Nanobody variants against a DUF1801 protein from Aquibium

The target is a DUF1801 domain-containing protein from Aquibium, or possibly one domain of it. Its binding site consists mostly of loops and strands, with tyrosines and tryptophans exposed among charged residues. All structures and binding effects here are computed by a model, and none is measured.

Target sequence: MAETFESVDTYLEALPELPRTIMVRIRELIASVAPGAQEAIRYGMPTALLDGASIVYYAAWKRHVGLYPVYRGSPDYEEKIAPWRDWKDTVRFPLETEVPYDVIELIVTAQVARLRQERDPA

Starting nanobody: QVQLQESGGGLVQAGGSLRLSCKASGIILEEFLVTWYRQAPGKERELVALIAGDDDTRTVDSVKGRFTISRDNVQNTVYLEMNNLKPEDTAVYYCNADLMGSLREYWGQGTQVTVSS

Backbone model:
Amino acid sequence: MAETFESVDTYLEALPELPRTIMVRIRELIASVAPGAQEAIRYGMPTALLDGASIVYYAAWKRHVGLYPVYRGSPDYEEKIAPWRDWKDTVRFPLETEVPYDVIELIVTAQVARLRQERDPA
Amino acid sequence: QVQLQESGGGLVQAGGSLRLSCKASGIILEEFLVTWYRQAPGKERELVALIAGDDDTRTVDSVKGRFTISRDNVQNTVYLEMNNLKPEDTAVYYCNADLMGSLREYWGQGTQVTVSS
């Protein structure tokens, strides 16, 4: 049994069914928004990399799933994600509520757009 | 100007306890992912425990039930409580603070923990 996770697959396999289902859905959502991103484990947490830069880290905890970091955006963006912002640049979704995948998609889309703008500044 | 200073290491007999501290100046640790790593001679640095929020803590399986990570926001300090220490816990322990995605990552100098049998 591994003390640390060698891959996103092994991380997900170690989870109970409920957080695993949520985390698998997030994994698939990221792959859909950024098809070419490479998966990795950093800081003991799953992430997806575009040309070596992390889109977002996502991890399961006892009572929630967390996203790290979620950068600040426009006031409209912040209003939509505000119910789930926790501490600076963190977003959390409780496991025992309906997870808002439309909000997660909004976040991942914004994070990818930011990285692509930095990559292609013209 | 940013400093992370580990303390609380030392020599202890197997079965003993230590509490490591990581005190920060120049940053507010509550805003960072804070991780304890350790590195034994000739080995790669490995993650031991992390804290990402008040309830967002994790310890690796080899130290689960023996080590506890916590944060005191008033003292701007993260702790690693180490109980039932074993010789295989011997290593230099490092504190890392990472404002993830920002390339603002900071390391302490490390504190030696030596567990004799």
């Amino acid at each position: 049994m591994a003390e640390t996770f060698e891959s996103v697959d092994t991380y997900l396999e170690a989870l109970p069914e409920l957080p695993r289902t949520i985390m698998v859905r997030i994994r698939e959502l990221i792959a859909s928004v950024a098809p070419g991103a490479q998966e990795a484990i950093r800081y003991g947490m799953p992430t997806a990399l575009l040309d070596g830069a992390s889109i977002v880290y996502y991890a399961a905890w006892k009572r929630h799933v967390g996203l790290y970091p979620v950068y600040r955006g426009s006031p409209d963006y912040e209003e939509k994600i505000a119910p789930w912002r926790d501490w600076k640049d963190t977003v959390r979704f409780p496991l025992e509520t309906e997870v808002p995948y439309d909000v997660i998609e909004l976040i991942v889309t914004a994070q990818v757009a930011r990285l692509r703008q930095e990559r292609d500044p013209a | 100007q940013v400093q992370l200073q580990e303390s609380g290491g030392g020599l202890v007999q197997a079965g003993g306890s230590l509490r490591l501290s990581c005190k920060a100046s120049g940053i507010i640790l509550e805003e960072f992912l804070v991780t304890w790593y350790r590195q034994a001679p000739g080995k790669e640095r490995e993650l031991v425990a992390l804290i990402a929020g008040d309830d967002d803590t994790r310890t690796v399986d080899s130290v689960k039930g023996r080590f506890t990570i916590s944060r005191d926001n008033v003292q701007n300090t993260v702790y690693l409580e180490m109980n039932n220490l074993k010789p295989e816990d011997t290593a230099v322990y490092y504190c890392n603070a990472d404002l993830m995605g920002s390339l603002r990552e900071y390391w302490g100098q490390g504190t030696q923990v030596t567990v004799s049998s």

Numbering is sequential along each chain and follows no antibody scheme. Every mutation is in the nanobody, and each variant is compared with the parent sequence, the best design so far.

At the start, the nanobody's Leu33, Leu47, Asp98, Met100 and Glu105 gather around target Tyr43. CDR2 lies against target Trp61 and Tyr68, and CDR1 reaches target Lys88.

With E31L and D56K, predicted binding is much weaker. In the parent, Glu31 of CDR1 pairs with target Lys88, and Asp56 of CDR2 with target Arg92. Leucine cannot form a salt bridge and lysine could repel the arginine, but the variant has no reliable pose in which to check this.

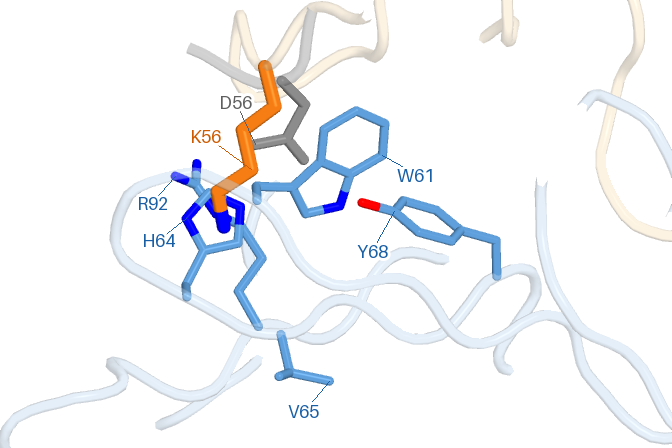
D56K laid onto the parent's pose near target Trp61, His64, Tyr68 and Arg92, with the old side chain gray, the new one orange and target residues blue. Dashes in these pictures mark polar contacts in a single prediction; only those that persist from model to model count as bonds in the text.

G53M and G101E also give much weaker predicted binding. Gly53 in CDR2 has no consistent contact, while Gly101 in CDR3 hydrogen-bonds through its backbone to target Tyr71. The variant's placement is uncertain; large side chains may crowd these loops or restrict their backbones.

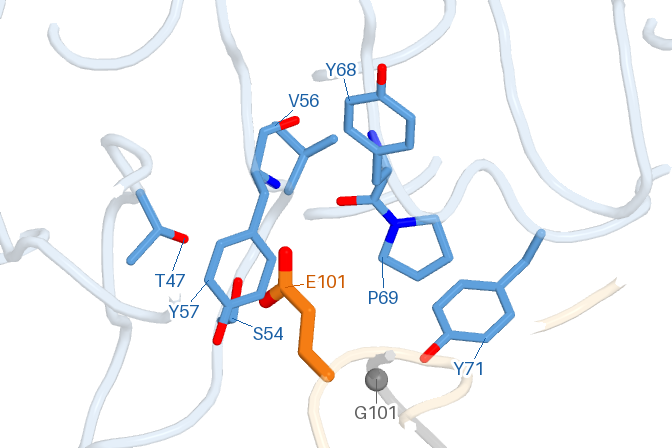
G101E laid onto the parent's pose near target Tyr57, Tyr68, Pro69 and Tyr71.

For F32K with S102T, predicted binding is weaker. Phe32 in CDR1 makes no lasting contact, Ser102 in CDR3 only grazes target Tyr71, and no dependable pose emerges. The contacts do not explain the loss.

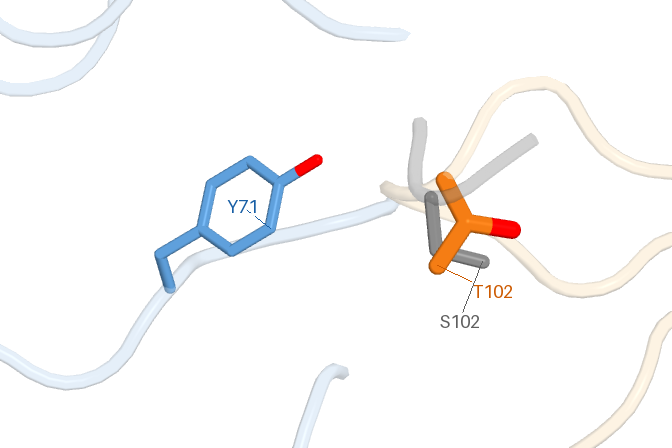
S102T beside target Tyr71.

E31D and G53H leave predicted binding much weaker, with the nanobody's position unresolved. Aspartate keeps the charge of Glu31 but may fall short of target Lys88, and histidine adds bulk to CDR2. Either could be responsible.

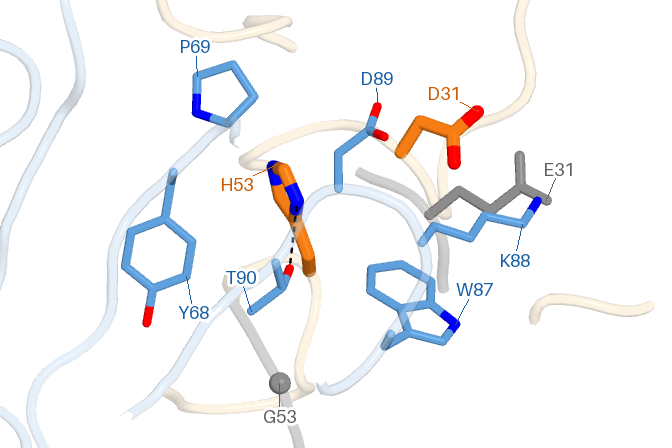
E31D and G53H near target Tyr68, Trp87, Lys88 and Asp89.

Predicted binding is much weaker with D56V and E105Y. Valine cannot make Asp56's polar bonds to target His64, Tyr68 and Arg92, and tyrosine replaces a CDR3 glutamate that hydrogen-bonds to target Tyr43. Without a trustworthy pose, neither mutation can be singled out.

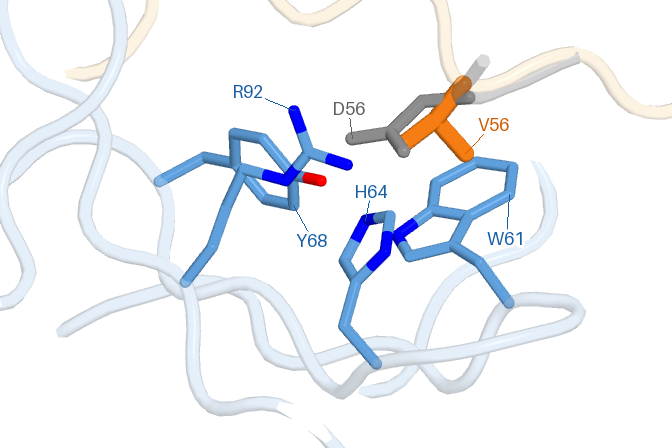
D56V laid onto the parent's pose near target Trp61, His64, Tyr68 and Arg92.

A52L and L99R make predicted binding stronger. In CDR2, Ala52 touches only target Tyr68, whereas leucine also reaches target Met45 and Trp61. In CDR3, Leu99 hardly meets target Asp89, whereas arginine forms a salt bridge with it. Fuller hydrophobic packing and a matched charge plausibly both help, and this variant becomes the parent sequence.

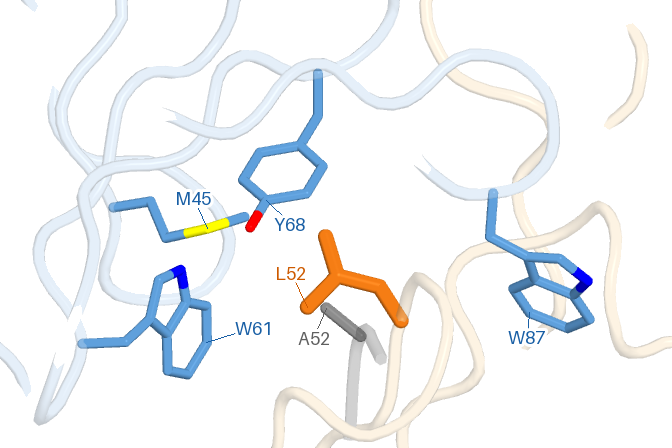
A52L among target Met45, Trp61, Tyr68 and Trp87.

With R58E and G101L, predicted binding is much weaker and no pose is convincing. Arg58 in CDR2 rests on target Trp61 and hydrogen-bonds to the backbone of target Ala60, a donor role glutamate cannot fill. Gly101, whose backbone now bonds to target Arg114, may again lack room for a side chain.

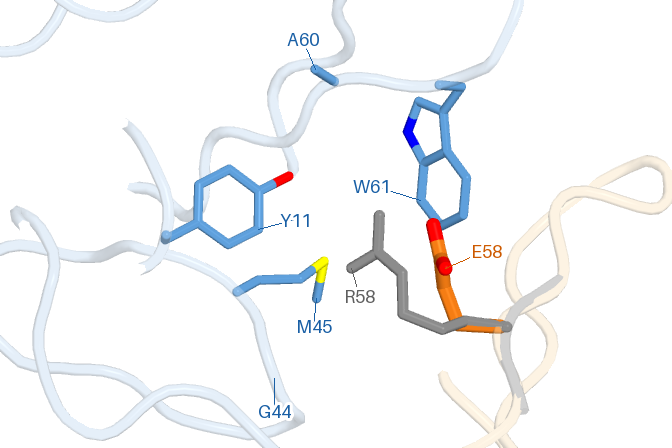
R58E laid onto the parent's pose near target Tyr11, Ala60 and Trp61.

The CDR3 pair N96W and S102M yields weaker predicted binding. Both turn glancing contacts into packing, Trp96 against target Tyr43 and Met102 against target Pro69, Tyr71 and Asp89. However, the nanobody shifts: its Leu47 and Leu50 leave target Tyr43, and its Arg99 nears the like-charged target Lys88. The added bulk seems to displace useful contacts.

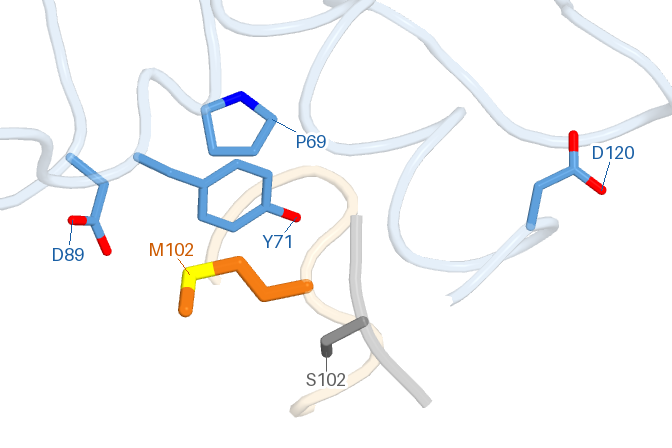
S102M near target Pro69, Tyr71 and Asp89.

Predicted binding is also weaker for L52W with T57L. Trp52 keeps target Tyr68 and gains target Asp89 and a hydrogen bond to Thr90, but gives up leucine's contacts with target Met45 and Trp61. The ring may be too large to sit where leucine does. Leu57, like threonine, only brushes target Trp61.

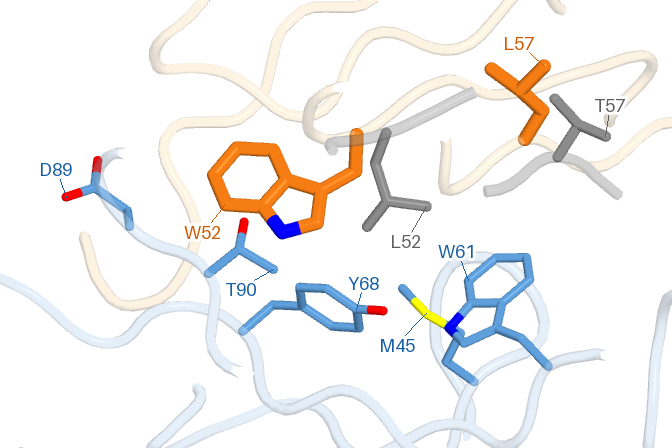
L52W and T57L near target Met45, Trp61, Tyr68, Asp89 and Thr90.

M100L and S102T give stronger predicted binding. Leu100 keeps methionine's packing against target Tyr57 and Pro69 and its backbone hydrogen bond to target Tyr71, while exchanging target Tyr68 for Tyr43. Thr102 still just grazes target Tyr71. The branched leucine may fit these rings better, though its effect is not isolated. Both mutations join the parent sequence.

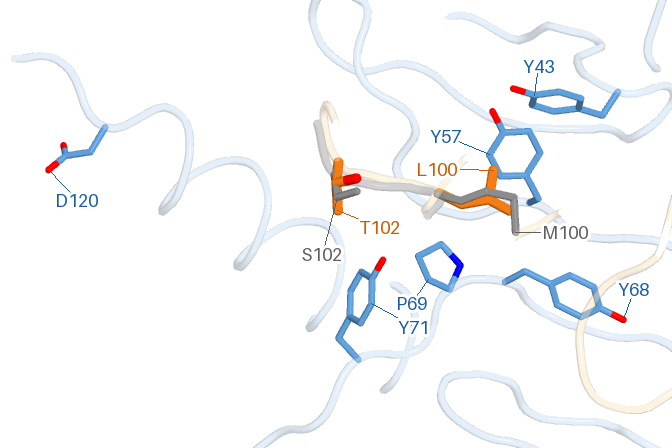
M100L and S102T near target Tyr43, Tyr57, Pro69 and Tyr71.

With G53S and D56P, predicted binding is essentially unchanged, and the parent is kept. Ser53, like glycine, lightly touches target Trp87. Proline loses all of Asp56's contacts, including its hydrogen bonds and the salt bridge to target Arg92, while new hydrogen bonds elsewhere reach target Met1 and Tyr43. Asp56 thus appears replaceable, despite the earlier lysine and valine variants.

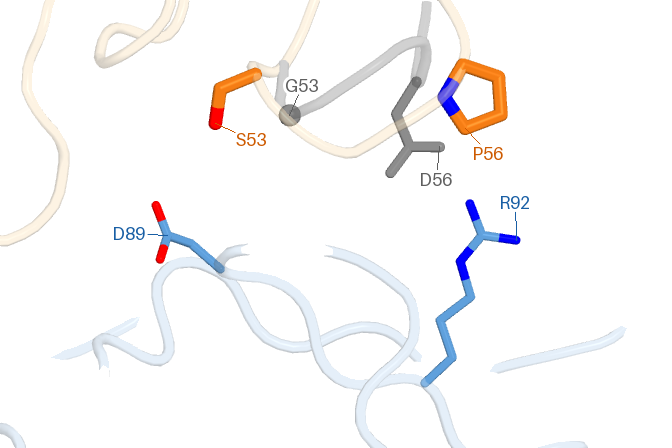
D56P and G53S near target Asp89 and Arg92, with the parent laid onto the variant's pose.

L50I with L100Y makes predicted binding much weaker. Ile50 in CDR2 meets target Tyr43 just as leucine does. Tyr100 gains target Tyr68 but loses target Tyr43 and the backbone hydrogen bond to Tyr71, suggesting that a ring fits here less well than an aliphatic chain.

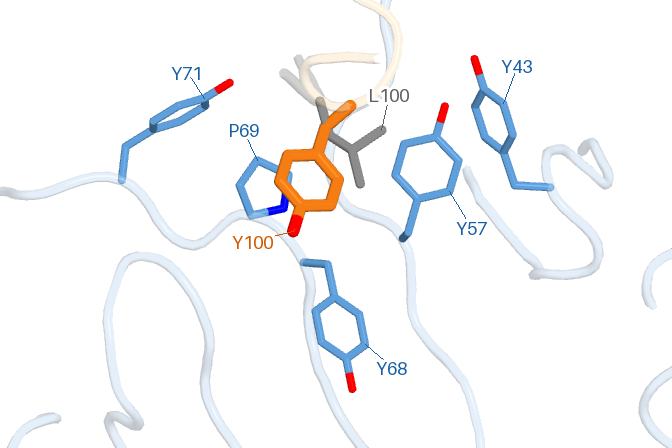
L100Y among target Tyr43, Tyr57, Tyr68, Pro69 and Tyr71.

L52A and R99L restore two starting residues, and predicted binding is much weaker. Ala52 touches target Trp61 but loses leucine's packing against target Met45 and Tyr68. Leu99 has no stable contact in place of the salt bridge to target Asp89. This supports the value of the pair without separating its members.

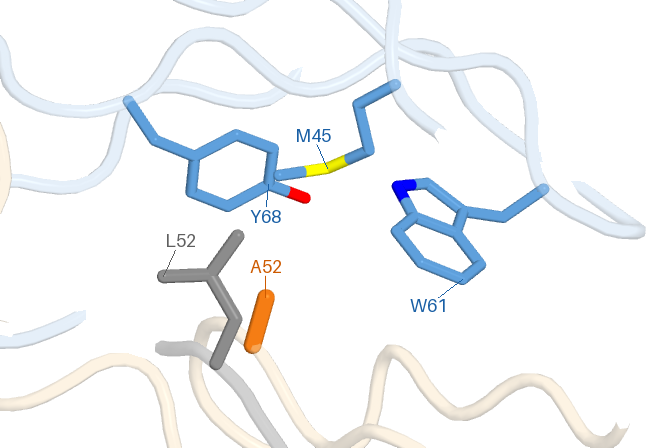
L52A near target Met45, Trp61 and Tyr68.

For G53A with R99I, predicted binding is again much weaker, and the nanobody cannot be placed with confidence. Isoleucine cannot pair with target Asp89 as Arg99 does. Losing the arginine is a plausible cause, although the methyl group added near target Trp87 and Thr90 may also matter.

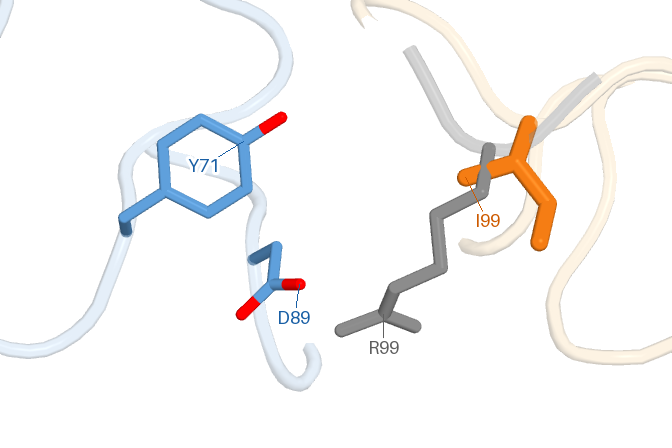
R99I near target Tyr71 and Asp89.

E30L and T102V result in much weaker predicted binding. Leu30 in CDR1 retains contact with target Trp87 but loses glutamate's salt bridge to target Lys88, which now lies near the nanobody's Arg99. Val102 remains marginal beside target Tyr71. A poorer charge balance around the lysine is a likely contributor.

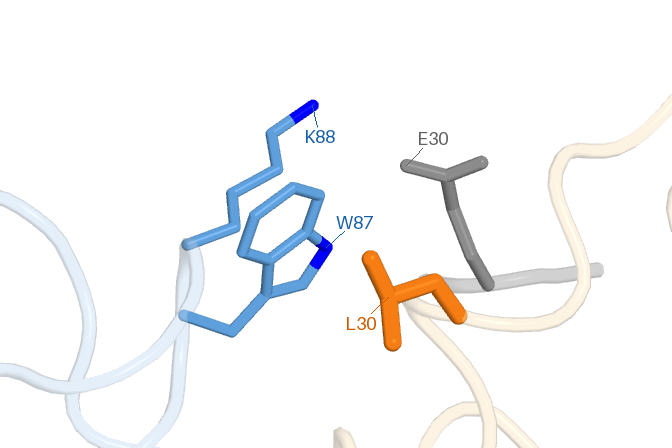
E30L beside target Trp87 and Lys88.

Predicted binding is stronger with D56P and T57I, and the nanobody settles into a shifted pose. Pro56 exchanges aspartate's polar bonds for packing against target Trp87. Where Thr57 only skims target Trp61, isoleucine lies against both that ring and target Tyr68. Since D56P with G53S made no difference, Ile57 probably matters, perhaps helped by proline stiffening the loop. This becomes the parent sequence.

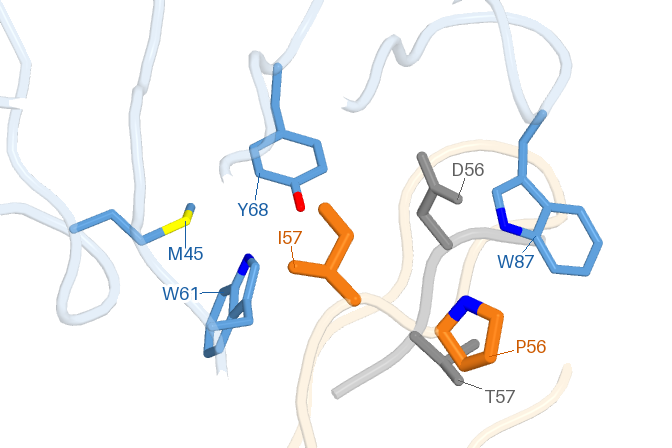
D56P and T57I near target Trp61, Tyr68 and Trp87, with the parent laid onto the variant's pose.

D54Y and I57V bring much weaker predicted binding. Tyr54 lies against target Trp87, as aspartate does. Valine, one carbon smaller than isoleucine, loses both target Trp61 and Tyr68, and the nearby Asp55 of CDR2 loses target Trp87 and Thr90. Valine may be too short to hold the loop in place.

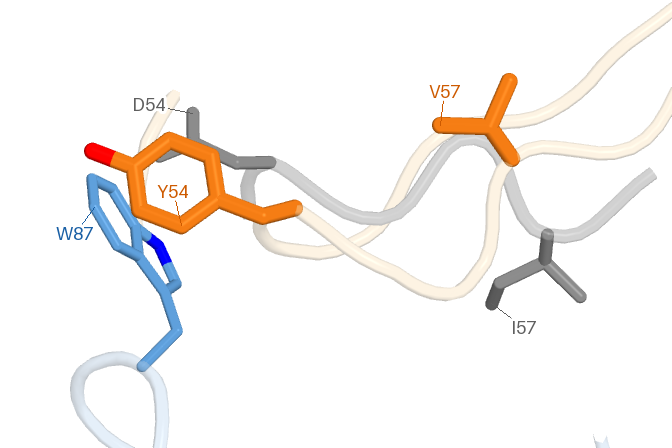
I57V and D54Y with target Trp87, the parent laid onto the variant's pose.

With L33Y and I57L, predicted binding is much weaker and the pose is uncertain. Tyrosine may crowd target Tyr43, where Leu33 of CDR1 sits. Leucine branches differently from Ile57 and may fit target Trp61 and Tyr68 less well, but the two effects cannot be separated.

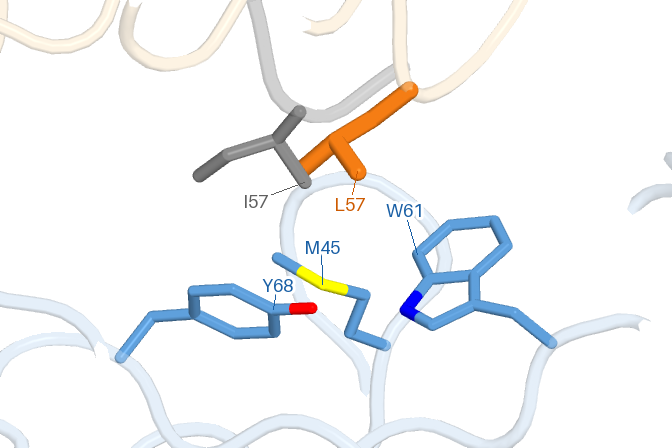
I57L near target Met45, Trp61 and Tyr68.

The best design carries A52L, D56P, T57I, L99R, M100L and S102T. Its predicted binding is much stronger than that of the starting nanobody, and its interface is modelled with confidence.

Final nanobody: QVQLQESGGGLVQAGGSLRLSCKASGIILEEFLVTWYRQAPGKERELVALILGDDPIRTVDSVKGRFTISRDNVQNTVYLEMNNLKPEDTAVYYCNADRLGTLREYWGQGTQVTVSS

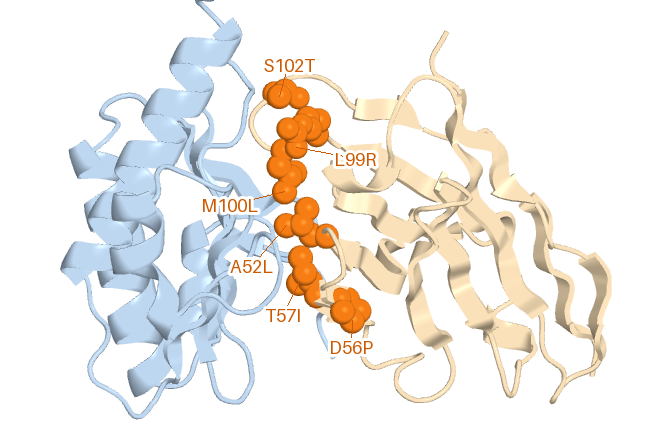
The final complex, with the target pale blue, the nanobody pale orange and side chains that differ from the start as orange spheres.

The predictions favor a binder that covers this target's aromatic residues with medium-sized nonpolar side chains. In the final design, Ile57 meets target Trp61 and Tyr68, Pro56 meets target Trp87, Leu52 meets target Pro69 and Asp89, and Leu100 meets target Tyr57 and Pro69. The nanobody's Leu33, Thr35, Leu47 and Asp98 surround target Tyr43.

Around this packing, the predictions favor complementary charges and hydrogen bonds. The nanobody's Glu30 pairs with target Lys88, its Asp98 and Glu105 with target Arg42, and its Arg58 with target Glu3, while its Asp55 hydrogen-bonds to target Trp87 and Thr90. Arginine is preferred at position 99, where it first pairs with target Asp89 and finally packs against and hydrogen-bonds to target Tyr71.

The predictions disfavor large rings at nanobody positions 33, 52, 96 and 100, bulky replacements for Gly53 or Gly101, valine or leucine at 57, and loss of the charges at 30, 58 and 99. Because every variant carries two mutations, these preferences for individual positions remain inferences.